Design review of a minibinder against nucleoside 2-deoxyribosyltransferase

The target was nucleoside 2-deoxyribosyltransferase from Desulfovibrionaceae.

Target sequence: MRTQHWQPRRARESIGLVFAAACWHTVGMATIYLAGPLFCGPRQAWHRAVKARIETETGHAVIWPFELFTQEAIEAWGQDAPRQVMTHCRDALAACSLVVALLDGTQVDDGTAWEIGFAHARCITVLGVRTDSRNVGDVPGAVVNSMIHASCETIVRGVDDLVALLRKY

Starting binder sequence: LKELKIMIKSLEKMLKVLEKVYKQQEENHGKPPSESQVKYIKKLKKTIKKLKKIYKKLKREAKKKQ

In silico complex, binder last:
Amino acid sequence: MRTQHWQPRRARESIGLVFAAACWHTVGMATIYLAGPLFCGPRQAWHRAVKARIETETGHAVIWPFELFTQEAIEAWGQDAPRQVMTHCRDALAACSLVVALLDGTQVDDGTAWEIGFAHARCITVLGVRTDSRNVGDVPGAVVNSMIHASCETIVRGVDDLVALLRKY
Amino acid sequence: LKELKIMIKSLEKMLKVLEKVYKQQEENHGKPPSESQVKYIKKLKKTIKKLKKIYKKLKREAKKKQ
């Protein structure tokens, strides 16, 4: 772990967060939360392929939150569905070693942006993937909005680079 | 000693969540846990067991020093 000379949060909560973020070193492999547009039908095949590549080419485990839900369950929750979707995704993410966030589009998916912020606050490493050639950042040098861009440890531009990066983990 | 107990509890909570997620994955989409998912769960359980053993030893040693 790269140490910082300044640590704004300490006490027992900080120690617990550091242990949770570093638990994959102790286990010897990672479990990865694949963040992306959850209900975007056209992109599902690509997300599934990304999951498959990670698992087969790095050996790390992947949780793809699409697989946590069915249309039937969402309909059954009725007005409670937004809370149920958020809670299931948040809890699954909190149990993961790191996040791989899919950032394609003219606007990063707002659910994905929320998950990146949550992971960053919990000291869970976020690796961004943006294959979209359009930079849509709010300041010079930003590939996406600064809050998202800076919350990612790095942003790679392709799945080959993602796999190479994950082998370091 | 207290920090180790917190870490063990955190890992146990993570294990429970992951087992629930894999069960939902199978029930919802007919996909059993992948080979990598099974391997991760095994390693996590082994890690928790090892840490609990260390915790019990350290707790016993701390009690003797009182």

However plausible, the structures and binding effects described here were computed, not measured.

The first candidate introduced L18→A and L44→Y into the starting design, and predicted affinity fell sharply. In the parent, L18 on the binder's first helix rested against target A95, while L44 on the second helix grazed target V27. Alanine may have left a hollow, or tyrosine may have been too bulky, but the candidate could not be placed reliably on the target.

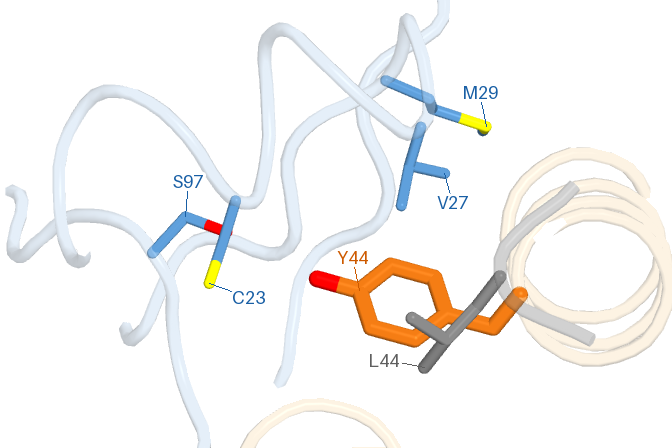
L44→Y is shown near target C23, V27, M29 and S97, with the old side chain gray, the new one orange and target residues blue. The close-ups each come from a single predicted structure, whose polar contacts are dashed; only those that persist from model to model count as bonds in the text.

With V17→H and Y22→M, both on the first helix, the design was predicted to bind far worse. V17 had made a nonpolar contact with target A95, and Y22 had only brushed target T31, A61 and I63. A larger, polar histidine might fit poorly against A95, though there was no trustworthy model of the complex to confirm it.

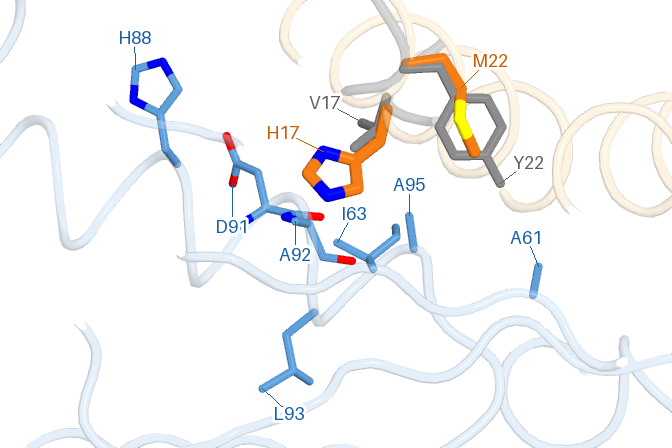
V17→H and Y22→M are overlaid on the parent's pose, near target I63, H88 and A95.

Pairing M7→Y on the first helix with K43→S on the second weakened predicted binding. Tyrosine kept methionine's contact with target F19, and binder Y22 gained one with target I63. Lysine had lain across target V27 and M29, whereas the short serine reached only V27. The reduced coverage was a possible cause, but it could not be separated from the effect of the tyrosine.

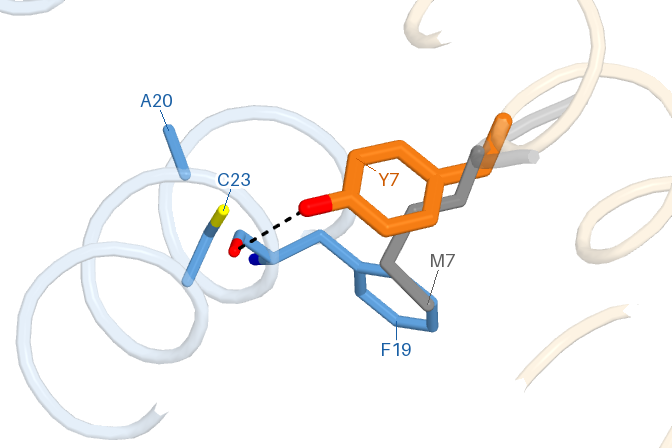
M7→Y is shown beside target F19, A20 and C23.

The combination of M14→F, V17→N and S34→H was expected to hurt badly. Binder M14 had bridged target C23 and A95, V17 had also touched A95, and S34, in the loop between the helices, had hydrogen-bonded to target E55. A rigid ring, a polar amide or a bulkier loop residue could each have disturbed these contacts, and no dependable binding arrangement emerged.

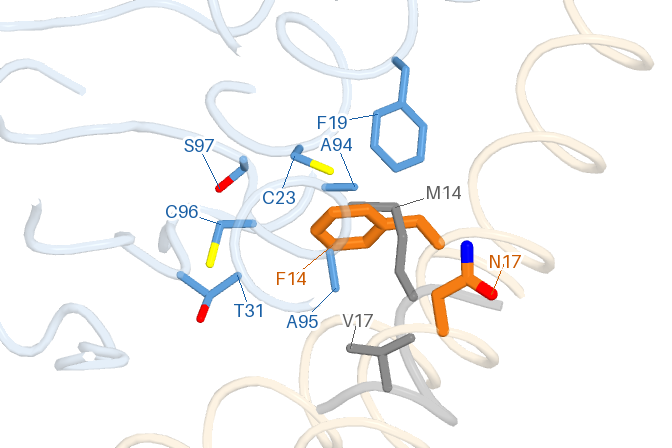
M14→F and V17→N appear with target residues including F19, C23 and A95.

The next candidate carried K31→T in the loop and S36→A early in the second helix, and predicted affinity rose. K31 had formed a salt bridge with target E67 but sat near the positive charge of target R48. Threonine hydrogen-bonded to E67 without that repulsion. Alanine gave up serine's hydrogen bond to the backbone of target G59, stayed against target A61 and added contact with target E55. Either charge relief or a snugger fit could have explained the gain, and both mutations passed into the new parent.

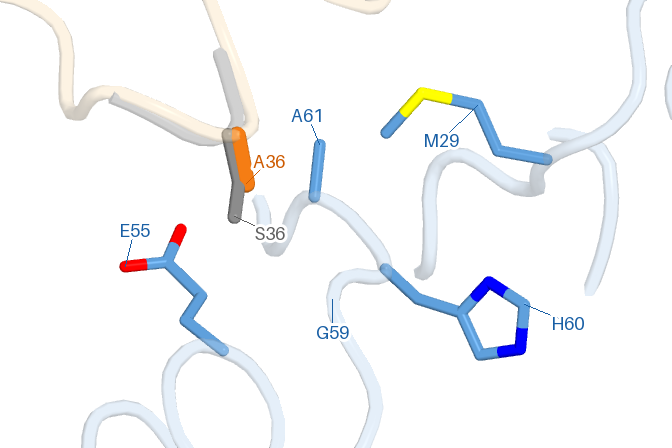
S36→A is shown among target M29, E55, G59, H60 and A61.

Adding K2→L and A36→V to that parent lowered predicted affinity. Binder position 2 made no lasting contact with either side chain. Valine kept alanine's contacts with target E55 and A61 and extended to G59 and H60, so the branched side chain may have crowded this target loop even while touching more of it.

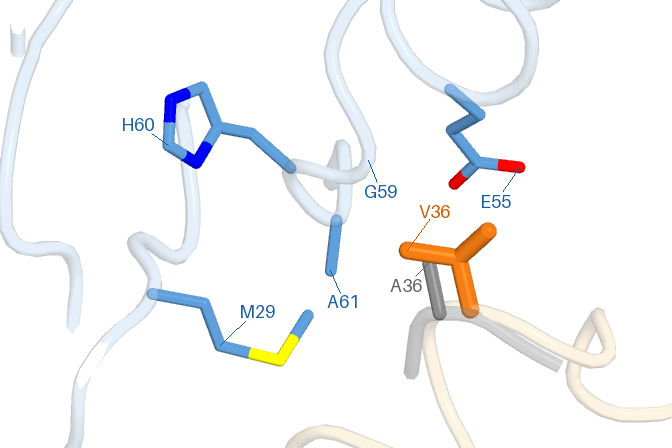
A36→V is shown against target E55, G59, H60 and A61.

S10→M with K43→A left predicted binding about the same, and the parent was retained. S10 had skimmed target A20, and methionine found no stable partner. Alanine at 43 lost target M29 and scarcely reached V27, which suggested that the lysine's contacts were dispensable and cast doubt on them as the reason for the earlier loss with serine.

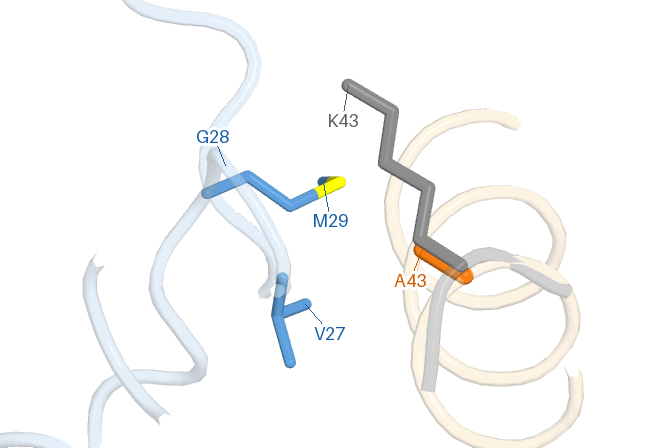
K43→A appears next to target V27, G28 and M29.

Predicted binding was much weaker after E3→F, M7→F and L18→K on the first helix. F3 made no persistent contact, F7 spread from target F19 onto A22 and C23, and binder Y40 lost target A30. L18 had nestled against target T31 and A95, and lysine hydrogen-bonded to T31 and the A95 backbone. Those bonds may not have repaid the cost of drawing a charge out of water, although the phenylalanines could also have contributed.

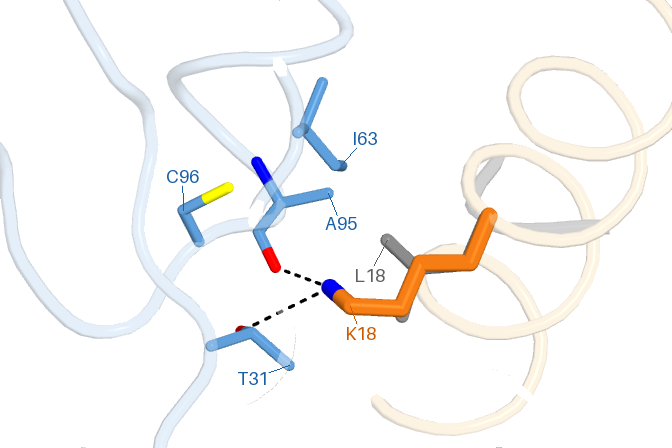
L18→K is shown with target T31, I63, A95 and C96.

A candidate bearing M7→F, Q24→E and A36→G was predicted to bind worse. F7 touched target A22 as well as F19, but glutamate lost Q24's hydrogen bond to target H88. Glycine removed the methyl group that had met target E55 and A61, leaving only glancing contacts and perhaps loosening the helix. Elsewhere, binder Q37 gained target A61 and binder L11 lost target C23.

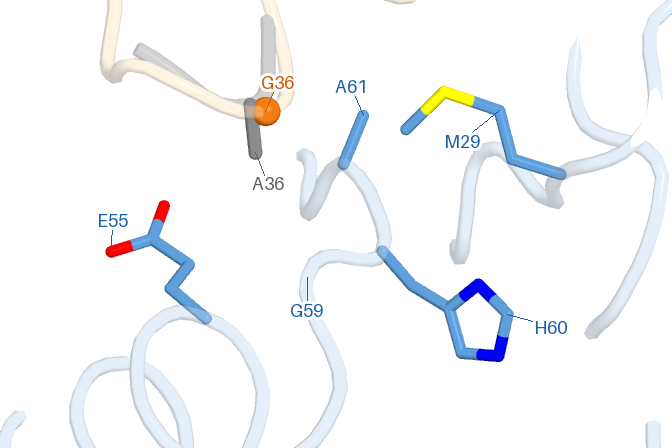
A36→G is shown facing target M29, E55, G59, H60 and A61.

Together, Q24→V and Q25→R late in the first helix were expected to hurt. Valine traded the hydrogen bond to target H88 for nonpolar contact with target L68. Arginine added a salt bridge to target E67, which Q25 had already touched, but brought its charge near target K51. Binder H29 also lost its hydrogen bonds to the backbone of target F66 and F69. The repulsion and lost bonds plausibly outweighed the salt bridge.

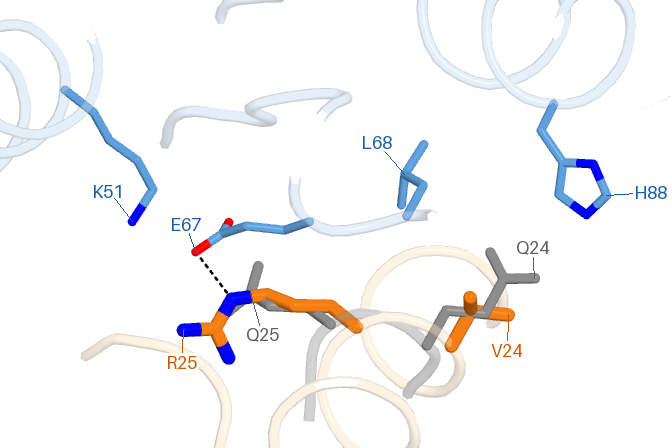
Q25→R and Q24→V appear with target K51, E67, L68 and H88.

Predicted affinity fell steeply with E3→I and Q37→N. Position 3 lost a faint contact with target I15, while the shorter amide at 37 still hydrogen-bonded to the backbone of target V62. Binder N28 lost its bond to the target E67 backbone, and binder Y22 gained target I63. The binder may have shifted to accommodate asparagine's reach, but these modest changes did not explain so large a loss.

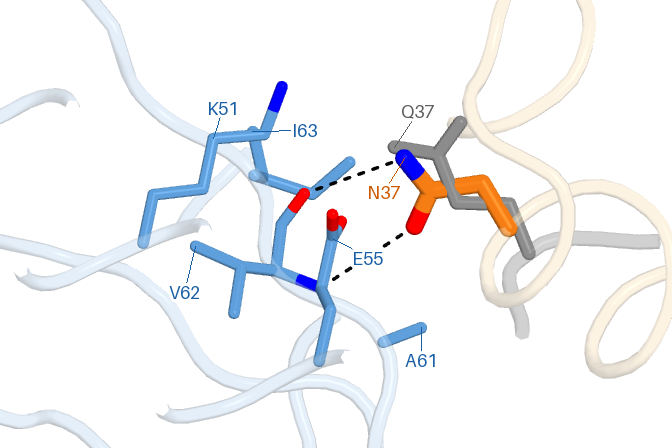
Q37→N is shown near target K51, E55, A61, V62 and I63.

M7→S and S34→G gave weaker predicted binding. Serine still touched target F19, though with less nonpolar surface to offer the ring. Glycine lost the hydrogen bond to target E55 and probably made the binder's loop more flexible. Either change could have been responsible.

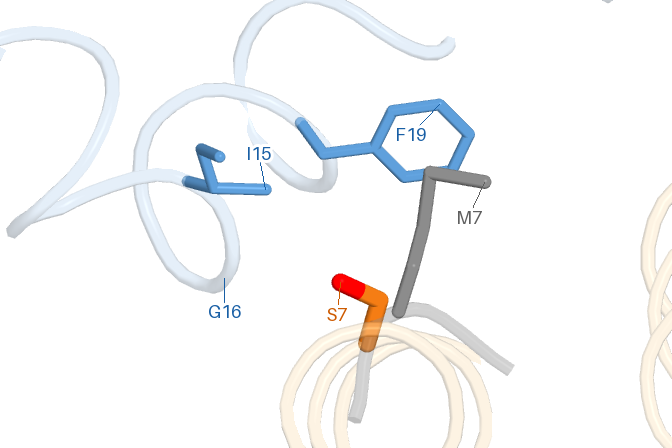
M7→S is shown beside target I15, G16 and F19.

The candidate with Q25→G, N28→G and K43→M was predicted to bind much worse. Q25 had leaned on target E67, N28 had bonded to the backbone of target E67 and L68 while touching T70, and K43 had covered target V27 and M29. The new complex was too uncertain to interpret, but the glycines removed interacting side chains and may have frayed the end of the first helix.

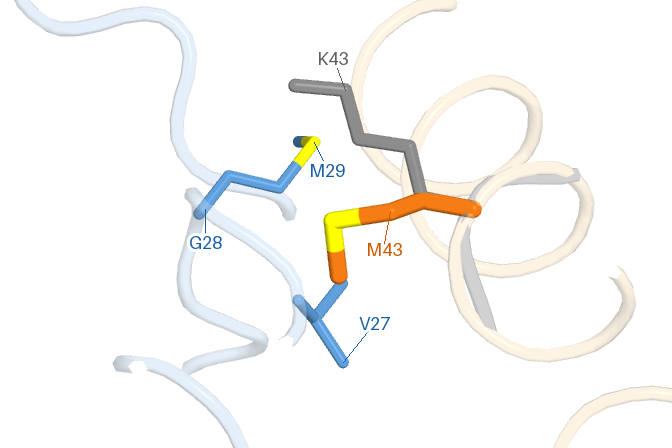
K43→M is superimposed on the parent's pose, beside target V27, G28 and M29.

Introducing Q24→M, N28→D and K43→F reduced predicted affinity. Methionine touched target H88 in place of a hydrogen bond, and phenylalanine added target C23 to V27 and M29. Aspartate, which lacks asparagine's side-chain hydrogen-bond donor, lost the backbone bonds to target E67 and L68. Binder H29 lost its backbone bonds too, and binder L11 left target C23. The broken hydrogen-bond network was a likely cause, though no mutation was isolated.

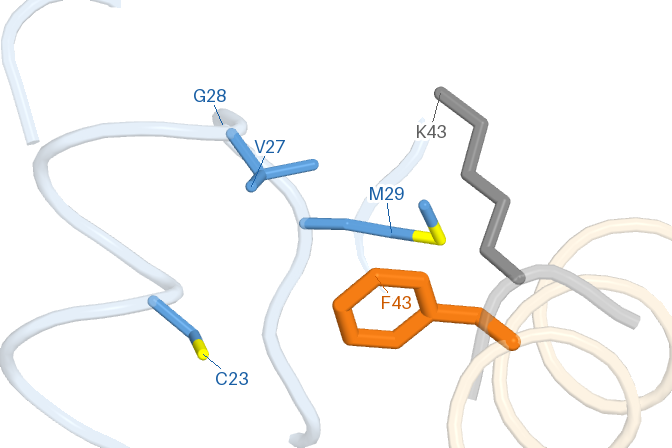
K43→F appears with target C23, V27, G28 and M29.

N28→Y and Y40→L were expected to make little difference, and neither was kept. Tyrosine at 28 replaced the backbone bonds with contact along target L68, F69 and T70. On the second helix, leucine kept target M29 and T31 and exchanged V27 and A30 for W24 and A61. Binder I6 gained target F19 and binder M7 gained target A22 and T26, while binder K39 lost target M29. New packing may have offset the losses.

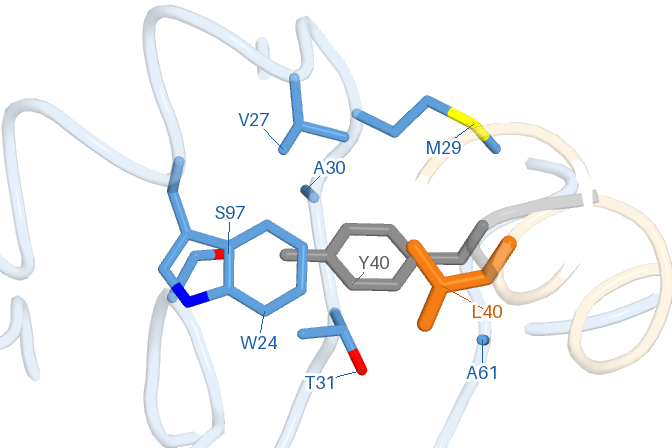
Y40→L is shown among target residues including W24, V27, M29, T31 and A61.

Predicted affinity held roughly steady with M14→L and L18→I, so the parent stood. Both branched hydrophobic residues kept target A95, while position 14 lost target C23 and position 18 lost target T31. Binder L11 also left C23, but binder Q24 and T47 picked up target L68 and T26, respectively, perhaps in compensation.

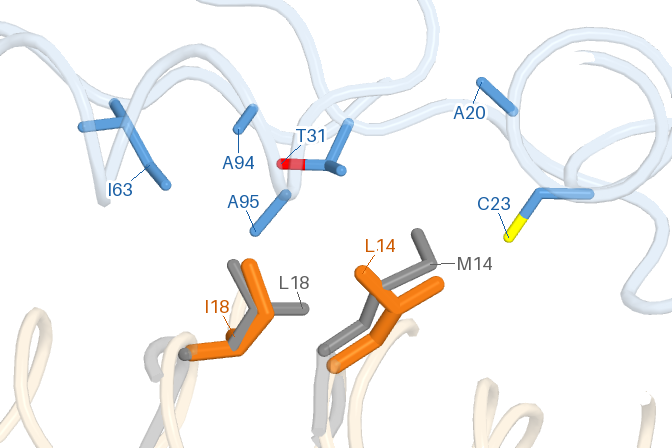
M14→L and L18→I are shown near target C23, T31, I63 and A95.

A candidate combining L11→V, N28→F and H29→M had weaker predicted binding. Valine preserved the contact with target C23. Phenylalanine lay against target F69 and T70, and methionine against target E67, but neither could reproduce the backbone hydrogen bonds of N28 and H29. Since an aromatic residue at 28 had been tolerated before, the loss of H29 was the more likely cause.

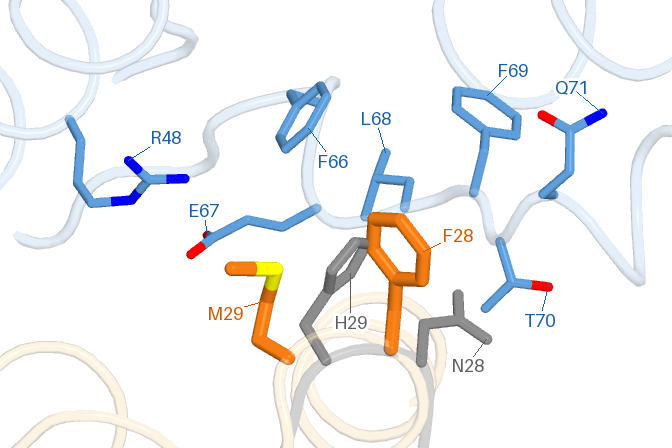
N28→F and H29→M are shown along target F66, E67, L68, F69 and T70.

With K2→E and M14→V, the design was predicted to bind about as well as the parent, which stayed in place. Position 2 again had no settled partner. Valine lost target C23 but retained A95, as leucine had, suggesting that a smaller aliphatic side chain sufficed at 14.

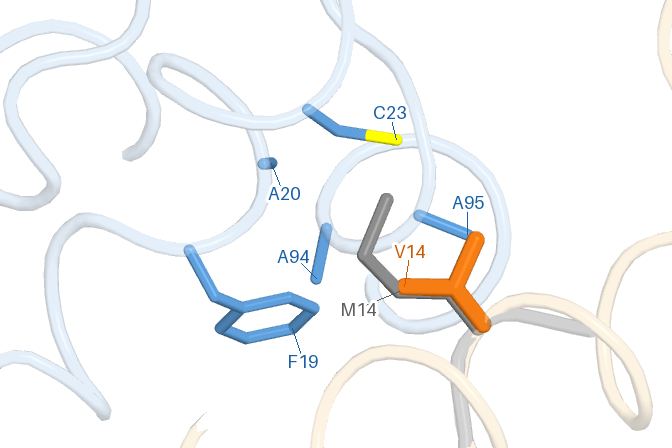
M14→V appears with target F19, A20, C23, A94 and A95.

M7→E, L18→H and Q24→M, all on the first helix, were together expected to help. Glutamate left target F19 and hydrogen-bonded to target T26. Histidine kept leucine's contacts with target T31 and A95 and, unlike lysine, could readily remain neutral there. Methionine exchanged the hydrogen bond to target H88 for packing against both L68 and H88. Binder Q25 and Q37 gained hydrogen bonds to target K51 and E55, respectively, and binder A36 reached target G59, while binder Y40 lost target V27 and A30. M24 had also appeared in a weaker candidate, where the bonds from binder positions 28 and 29 were broken. No single mutation could be credited, and all three were carried forward.

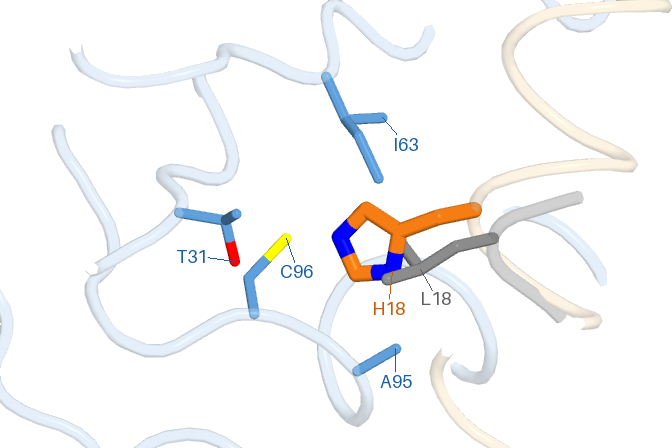
L18→H is shown with target T31, I63, A95 and C96.

That candidate was the best overall. It differed from the start by M7→E, L18→H, Q24→M, K31→T and S36→A, its interface was modelled with confidence, and it was predicted to bind far better than the starting design.

Final binder sequence: LKELKIEIKSLEKMLKVHEKVYKMQEENHGTPPSEAQVKYIKKLKKTIKKLKKIYKKLKREAKKKQ

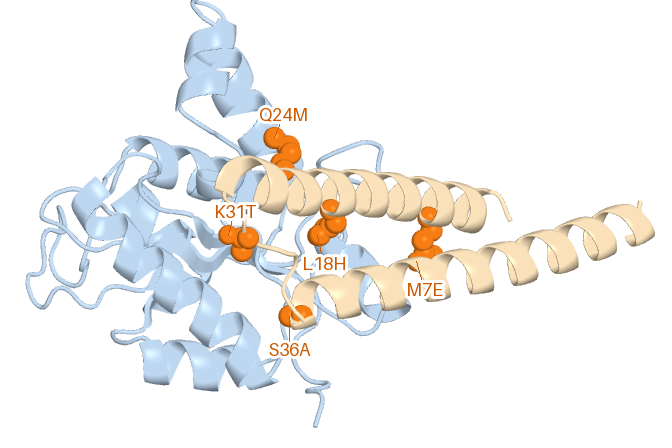
The whole final complex is shown with the target pale blue, the binder pale orange and side chains that differ from the start as orange spheres.

Overall, the predictions favored a largely nonpolar face on the first helix, with binder L11, M14, V17, V21 and M24 covering target C23, A95, I63, L68 and H88. Position 14 accepted smaller aliphatic residues, and position 18 accepted leucine, isoleucine or histidine. They also favored hydrogen-bonding side chains at binder 28 and 29 for the backbone of target F66 to F69, with Q25, S34 and Q37 engaging target K51, E55 and V62. The best design had glutamate at 7 facing target T26, neutral threonine at 31 and alanine at 36. A sizeable hydrophobic residue at 40 covered target M29 and T31, while position 43 seemed less important.

The predictions disfavored candidates with alanine or lysine at 18, polar residues at 17, glycine or valine at 36, asparagine at 37, aspartate at 28, methionine at 29, or glycine at 25, 28 or 34. They also leaned against positive charge near target R48 and K51. Because every candidate carried more than one mutation, each of these preferences remained an inference.